The target is a bacterial glycerol-3-phosphate cytidylyltransferase: MKTIITYGTFDLFHFGHVRLLARLSEMCDQLIVGVSTDEFNAMKGKAAFFSYEQRSEIIAACKYVSKVIPEQNWQQKSTDIEKFDVDVFAIGDDWEGQFDHLKSQCDVLYLTRTDDISTTEIKNNLAVPA

The starting binder is a nanobody: QVQLQESGGGLVQPGGSLRLSCAASGFTVDDYLMSWVRQAPGEGREWVSFIPGGEDPAYYADSVKGRFTIARDNVKNTLYLLMDSLKSDDTAVYYCAKIDIGDDDSPRKYWGQGTQVTVSS

Folding the sequences together gives this model.
């Protein structure tokens, strides 16, 4: 059984998120998604539109996702890789190189993002009234 | 306005030590993910170290692990990179970065102007 893990906030879930999860699910038997808690997002200097509970519920409903876990801190990635017997850790390629320390435990995959969609763009469009 | 000013670079012999400073204004360094990145002549930028805000531990590239230490001074609002056992491969312009984690978790980076470190005999 090949297991991939990826992490993110996944706020205002959109087709860019769907495409990312679909790409990963084609490469594995089990896709685990760590969803950032509200407390962890605060440590990152951000707040999501939906609560952790709402975001994790949405991700758990996605047909490509096998399991949802909370992402609570930066250190947990190494522990989760061991706990879930992870074969691949996947993250966006704008983090290129910054998680290479995990290569001692599993493969590390840096993914291109989907053009023309982002949570920031959605928020900006909703905030501009007609 | 976010501003980052690097200093402390210079010429040093192999095996030597150097401390880089990054004075920050417009934000509090302890509240944000901060990073050091370097660019050797003719190369792309290579991340060196990052430190999350608060009490979270720092992370290092394999090429510098055990030799470099990232640290903050919250009183002076300043980020440091303490470099020991310097090698010629460490020759580069070193940049300090403030990293904003966007809504899609993409890092947006704000850079200083850089400080030159040259390691040669």
């Amino acid at each position: 059984m090949k297991t991939i893990i990826t992490y993110g906030t996944f706020d205002l879930f959109h087709f860019g998120h769907v495409r990312l999860l679909a790409r990963l699910s084609e490469m594995c038997d089990q896709l685990i998604v760590g969803v950032s808690t509200d407390e962890f997002n605060a440590m990152k200097g951000k707040a999501a539109f939906f609560s952790y509970e709402q975001r994790s519920e949405i991700i758990a409903a996605c047909k490509y996702v096998s399991k949802v876990i909370p992402e609570q801190n930066w250190q947990q990635k190494s522990t989760d890789i061991e706990k879930f017997d992870v074969d691949v850790f996947a993250i966006g390629d704008d983090w290129e190189g910054q998680f290479d320390h995990l290569k001692s435990q599993c493969d590390v995959l840096y993914l291109t993002r989907t053009d023309d969609i982002s949570t920031t763009e959605i928020k900006n469009n909703l905030a501009v009234p007609a | 306005q976010v501003q980052l000013q690097e200093s402390g670079g210079g010429l040093v012999q192999p095996g030597g030590s150097l401390r880089l400073s990054c004075a920050a204004s417009g934000f509090t360094v302890d509240d944000y993910l901060m990073s050091w990145v370097r660019q050797a002549p003719g190369e792309g930028r290579e991340w060196v170290s990052f430190i999350p805000g608060g009490e979270d531990p720092a992370y290092y590239a394999d090429s510098v692990k055990g030799r470099f230490t990232i640290a903050r001074d919250n009183v002076k609002n300043t980020l440091y990179l303490l470099m020991d056992s310097l090698k010629s491969d460490d020759t580069a312009v070193y940049y300090c970065a403030k990293i904003d984690i966007g809504d899609d978790d993409s890092p947006r980076k704000y850079w200083g102007q850089g400080t030159q470190v040259t390691v040669s005999s």

Numbering runs sequentially along each chain, without an antibody scheme. All structures and binding outcomes here are computed, not measured.

The target site combines two tryptophans, Trp74 and Trp95, with the basic residues Lys44, Lys46, Arg113 and Lys123. The binder's CDR2 loop lies against Trp74 and its neighbours, and CDR1 meets Trp95. CDR3 also touches Trp95 and presents three consecutive aspartates to the basic region.

The first step pairs D56I with Y59M in CDR2, and predicted recognition of the target is poorer than in the starting design. Binder Asp56 only grazes the target, whereas Tyr59 hydrogen-bonds to the backbone of target Trp74 and rests against His101. The variant cannot be placed reliably. Methionine lacks both the hydroxyl and the ring, a plausible cost, but the two mutations are not separated.

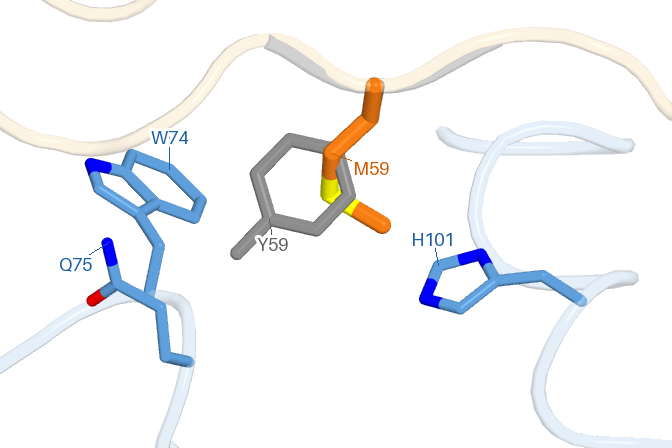
Y59M is overlaid on the earlier pose, with the old side chain gray, the new one orange, and target Trp74, Gln75 and His101 blue. Here and below, any dashes link polar atoms that lie close in one sampled model; the description keeps to bonds found in a majority of the models.

With D105Q in CDR3, modelled affinity decreases relative to the starting design. Binder Asp105 nestles against target Gly8 and Thr9, hydrogen-bonds to the backbone and side chain of Thr9, and forms salt bridges with Lys44 and Lys46. Glutamine is longer and uncharged, so it probably cannot sustain this network, and no dependable binding geometry emerges.

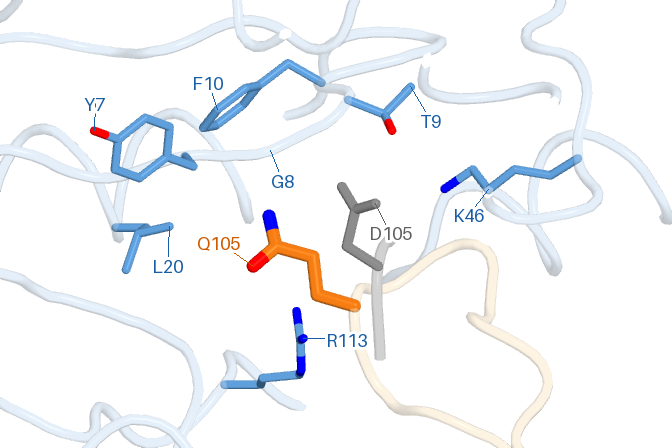
D105Q is overlaid on the earlier pose near target Gly8, Thr9, Lys46 and Arg113.

If D103E is applied to CDR3, binding is predicted to stay about flat. Like aspartate, glutamate makes a salt bridge with target Lys123 and bonds through its backbone to Lys46. Contacts with target Thr119 and Thr120 disappear, as does the packing of binder Asp105 against target Thr9. The retained charge may matter more than the exact fit. The mutation is not carried forward.

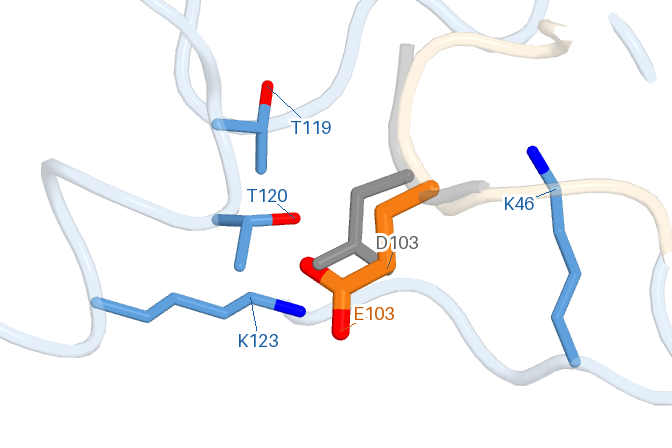
D103E is shown with target Lys46, Thr119, Thr120 and Lys123.

For the D105E variant, we expect weaker binding than for the starting design, still the best design so far. The charge that pairs with target Lys44 and Lys46 is preserved, yet the complex becomes uncertain. An extra methylene, tolerated at binder position 103, seems to put the carboxylate out of register beside target Thr9.

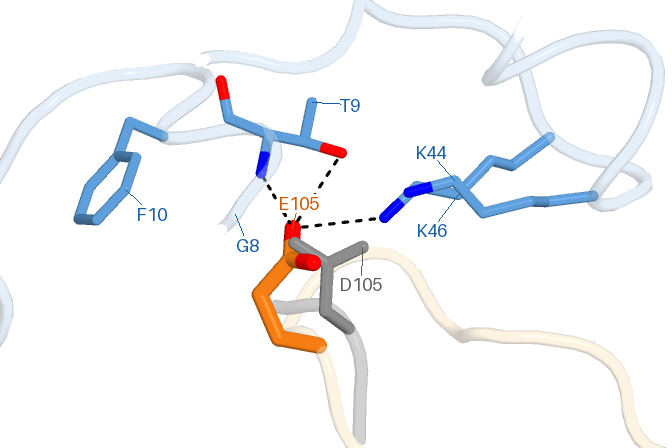
D105E appears among target Gly8, Thr9, Lys44 and Lys46.

Per the model, D104K in CDR3 probably lowers affinity, and by a large margin. Binder Asp104 lies against target Ser118, hydrogen-bonds to the backbone and side chain of Thr119, and uses its own backbone to engage Arg113. The variant has no trustworthy placement. Lysine replaces a short hydrogen-bond acceptor with a long cation, which this basic region may repel.

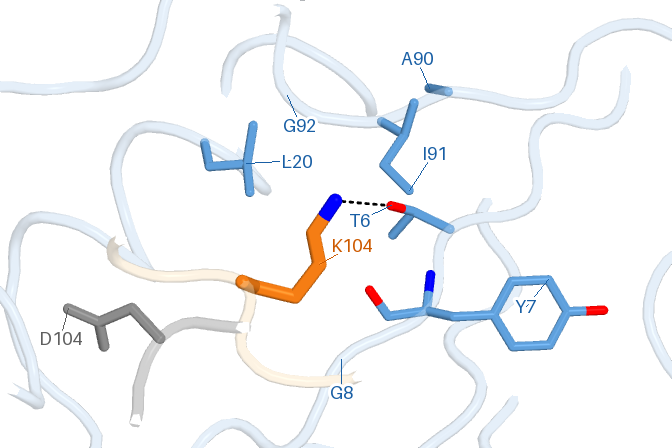
D104K is drawn with target Thr6, Tyr7, Leu20 and Ile91.

With D103Y introduced, computed affinity falls below that of the starting design. Tyrosine cannot form the salt bridge to target Lys123 that both aspartate and glutamate make. That loss, or the bulk of the ring, may be responsible, although the new contacts cannot be assigned.

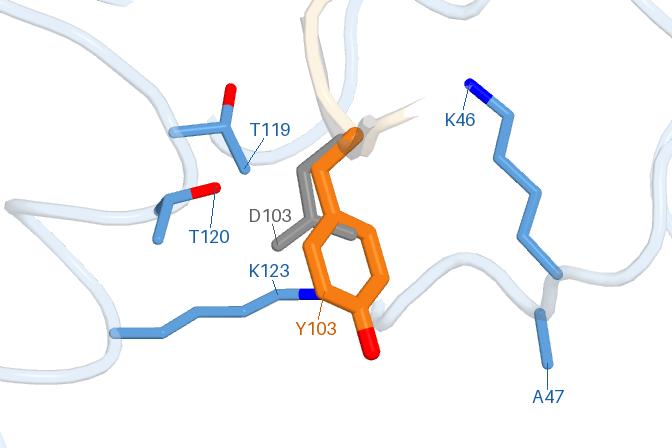
D103Y is shown beside target Lys46, Ala47, Thr120 and Lys123.

In the P107H variant, predicted recognition is poorer than in the best design so far. Pro107, in the binder's CDR3, sits against target Asp94 and Trp95, while the histidine variant's position is unresolved. Proline offers a compact nonpolar surface and restricts the backbone, and either property could matter here.

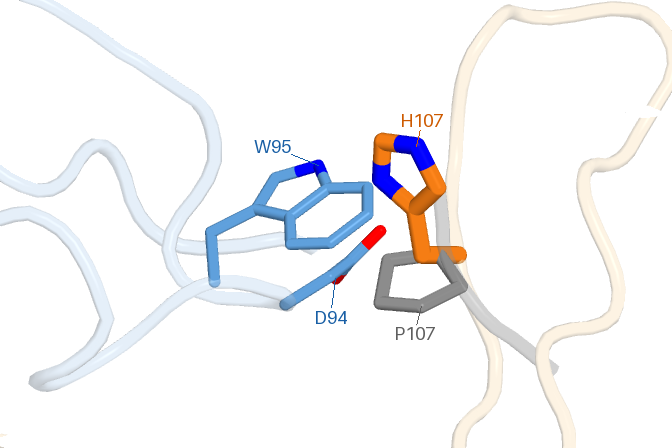
P107H appears next to target Asp94 and Trp95.

With P52F and D56T together in CDR2, modelled affinity decreases. Binder Pro52 touches target Trp74, and binder Asp56 only brushes target Met43, Trp74 and Gln75. Phenylalanine might crowd the tryptophan or reshape the loop, but without a reliable complex or single mutants, neither mutation can be blamed alone.

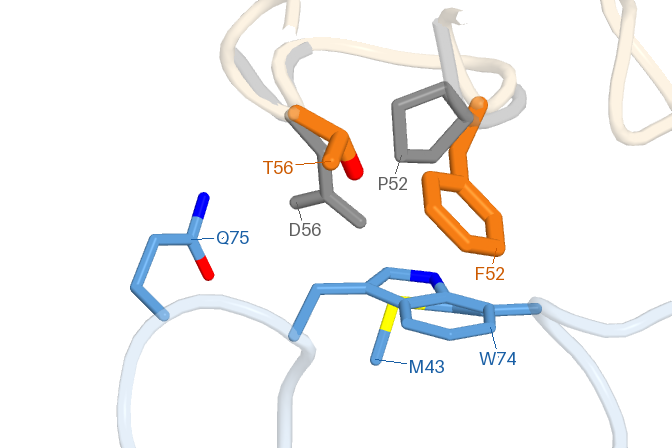
D56T and P52F are overlaid on the earlier pose with target Met43, Trp74 and Gln75.

If Y59F and D105G are applied together, binding is predicted to go down. The first removes the hydroxyl that bonds to the backbone of target Trp74. The second removes the side chain held by target Thr9, Lys44 and Lys46, and may loosen CDR3. Either could contribute, and how this variant docks is unclear.

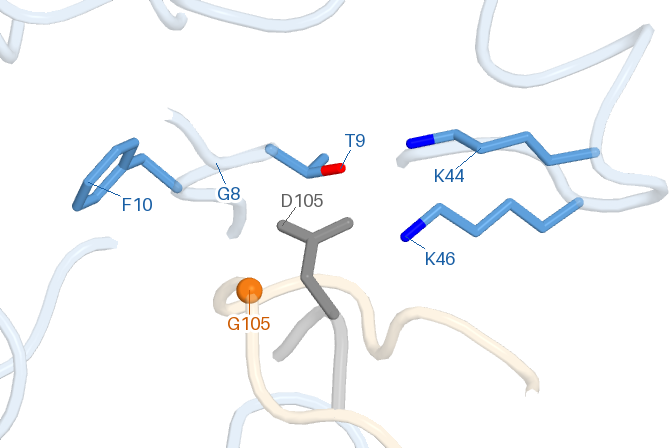
D105G is shown with target Gly8, Thr9, Lys44 and Lys46.

For D103P, we expect weaker binding than for the starting design. Proline gives up the charge that meets target Lys123, and it constrains a backbone that hydrogen-bonds to Lys46. No firm geometry is obtained, but the result fits the pattern that only an acid has substituted for binder Asp103 without cost.

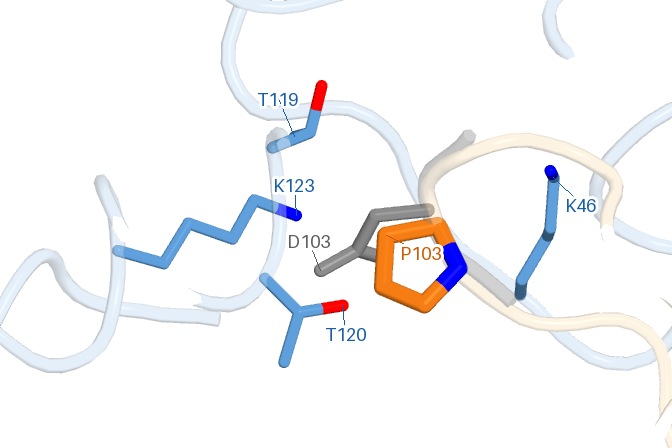
D103P is drawn near target Lys46, Thr119, Thr120 and Lys123.

Per the model, the pair P52R and P107V probably lowers affinity. Both binder prolines lean on target tryptophans, Pro52 on Trp74 and Pro107 on Trp95, and without them the binder's orientation is in doubt. Altered packing or loop shape could explain the loss, which cannot be divided between the two sites.

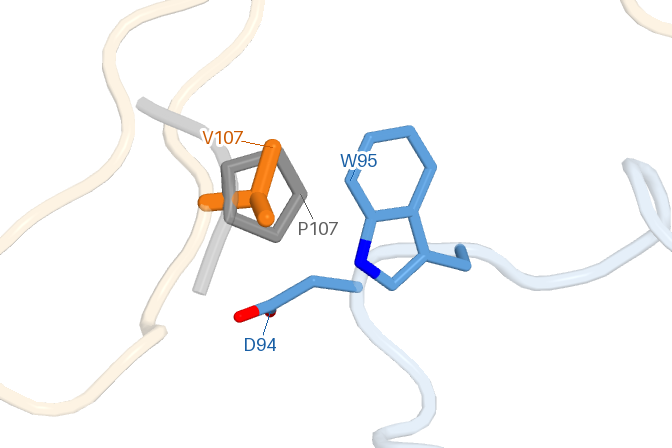
P107V appears with target Asp94 and Trp95.

With P107R introduced alone, predicted affinity falls. Arginine could in principle pair with target Asp94, which the proline touches, but no credible structure supports such a bridge. Every variant lacking binder Pro107 has fared worse, suggesting that its small, rigid ring suits this spot.

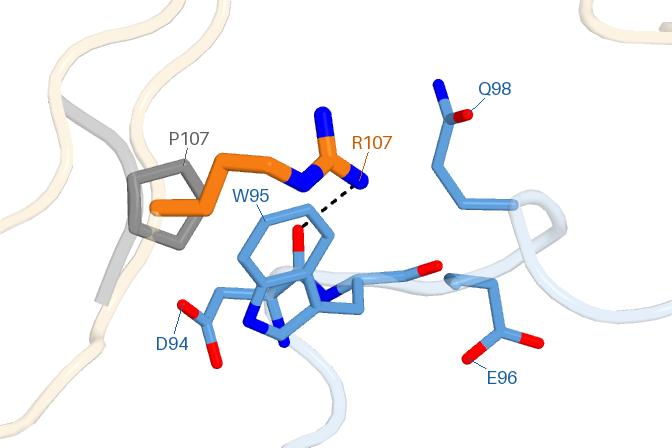
P107R is shown among target Asp94, Trp95, Glu96 and Gln98.

In the D104Y variant, predicted recognition is poorer than in the starting design, which remains the best design so far. The complex is too uncertain to show what tyrosine touches, but a bulky ring is unlikely to reproduce the hydrogen bonds between binder Asp104 and target Thr119. The penalty is smaller than with lysine, which would make sense if removing the negative charge costs less than reversing it.

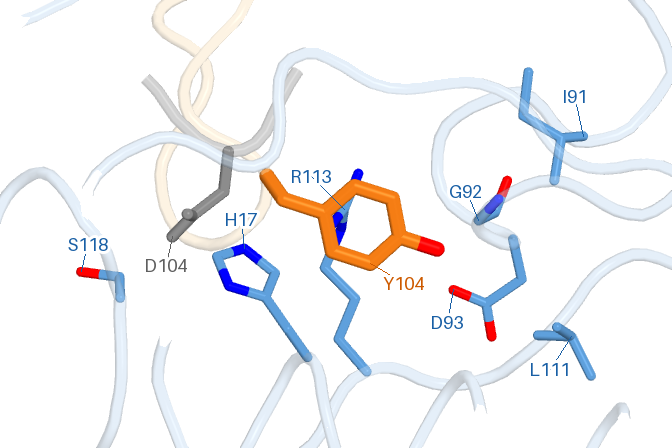
D104Y is overlaid on the earlier pose near target His17, Asp93, Arg113 and Ser118.

With L33M in CDR1 and K109R in CDR3, modelled affinity increases relative to the starting design. Binder Leu33 contacts target Trp95, whereas the longer, flexible methionine reaches both Trp74 and Trp95. Binder Lys109 scarcely meets the target, but arginine hydrogen-bonds to the backbone of target Asp94 and to Gln98. Binder Tyr59 also gains contact with target Gln75. Sulfur packs well against aromatic rings, and a guanidinium group can span separate acceptors, so either mutation may help. Both are carried forward.

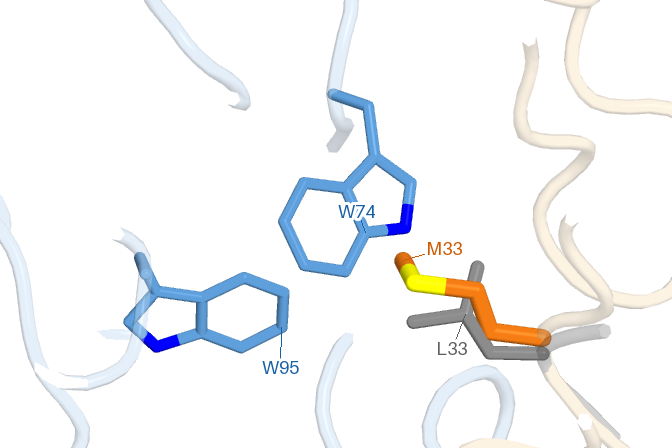
L33M is shown with target Trp74 and Trp95.

If G102L is applied to CDR3 of this double mutant, binding is predicted to go up. Leucine keeps the backbone hydrogen bond that glycine makes to target Lys46 and adds no clear contact of its own. Elsewhere, binder Tyr59 no longer rests against target Gln75, and hydrogen bonds are lost from binder Asp103 to target Thr120 and from binder Ser106 to target Asp94. These contacts do not explain the gain, although replacing a glycine may steady the loop. The mutation joins the best design so far.

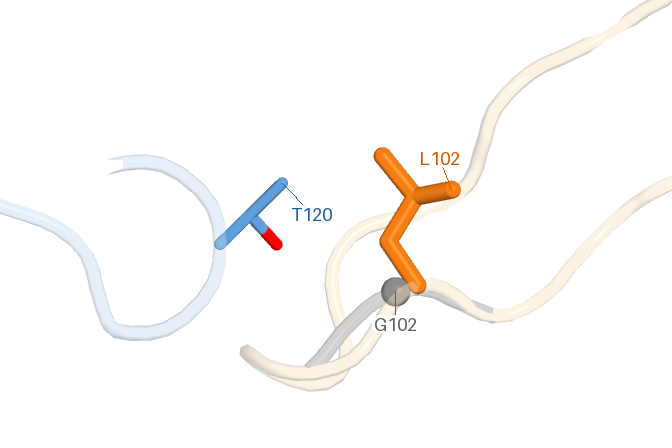
G102L is drawn near target Thr120.

For the I99T variant, we expect much stronger binding than for the best design so far. Binder Ile99, at the base of CDR3, only skims target Trp95 and Gln98, whereas threonine settles against Trp95. CDR2 gains contacts too: binder Phe50 meets target His101, and binder Tyr59 lies against target Trp74 and recovers the hydrogen bond to its backbone seen in the starting design. Threonine is branched like isoleucine but smaller and more polar, and it may let the two surfaces seat more closely. The mutation is kept.

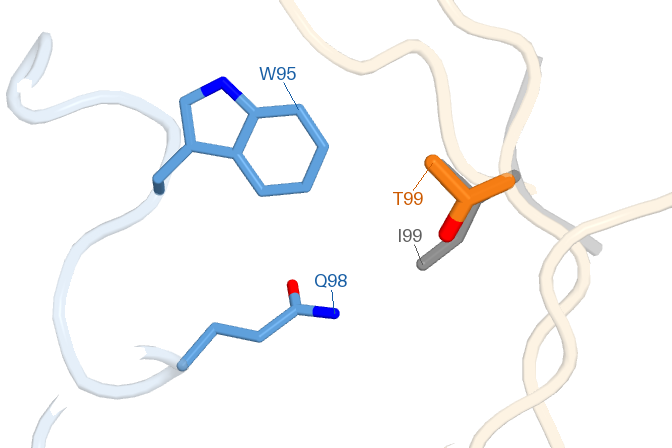
I99T appears beside target Trp95 and Gln98.

Per the model, I101M in CDR3 probably lowers affinity relative to the best design so far. In that design binder Ile101 fits against target Lys44, Trp74 and Trp95. Methionine touches the same residues, so the contacts alone do not account for the loss. The stiffer, branched isoleucine may fill the space better or give up less freedom on binding. Ile101 stays.

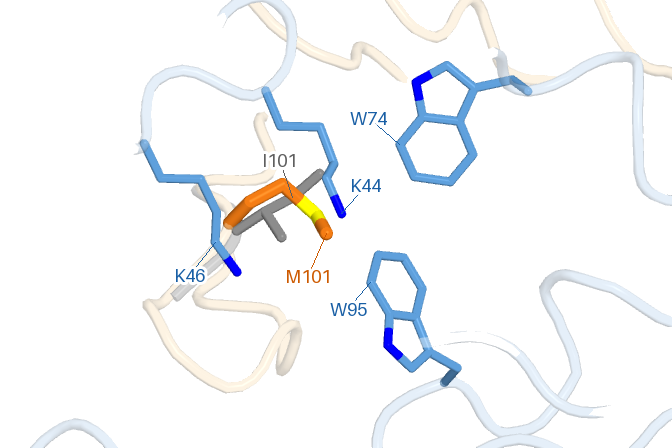
I101M is shown among target Lys44, Lys46, Trp74 and Trp95.

The best design overall carries L33M, I99T, G102L and K109R. It is predicted to bind far better than the starting design, and its interface is modelled with confidence. Its sequence is: QVQLQESGGGLVQPGGSLRLSCAASGFTVDDYMMSWVRQAPGEGREWVSFIPGGEDPAYYADSVKGRFTIARDNVKNTLYLLMDSLKSDDTAVYYCAKTDILDDDSPRRYWGQGTQVTVSS

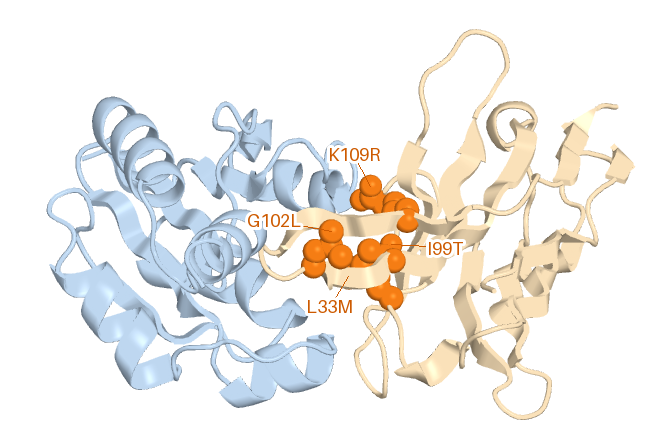
The whole final complex is shown with the target pale blue, the binder pale orange, and the side chains changed by L33M, I99T, G102L and K109R as orange spheres.

Against this target, the predictions favor a binder that brings an acidic CDR3 to the basic region and closely fitting side chains to the two tryptophans. Binder Asp105 anchors the polar side through target Thr9, Lys44 and Lys46, and it appears to need aspartate's short reach, since even glutamate fares worse. Position 103 accepts either acid, and position 104 prefers aspartate to tyrosine and especially to lysine. Those two preferences come from the starting design, as neither side chain makes a prominent contact in the final complex.

Around target Trp74 and Trp95, the favored binder has a small threonine at 99, a branched isoleucine at 101 and a proline at 107, with leucine preferred to glycine at 102 in the same loop. Binder Met33, spanning both rings, and Arg109, bonding to target Asp94 and Gln98, are supported as a pair. Binder Pro52 and Tyr59 also meet target Trp74 and seem worth keeping, though neither is changed alone, while binder Trp47, Phe50 and Pro57 complete the interface untested. The predictions argue against a positive charge at 104, bulky rings at 103 or 104, proline at 103, a longer side chain at 105, methionine at 101, and giving up the proline at 107.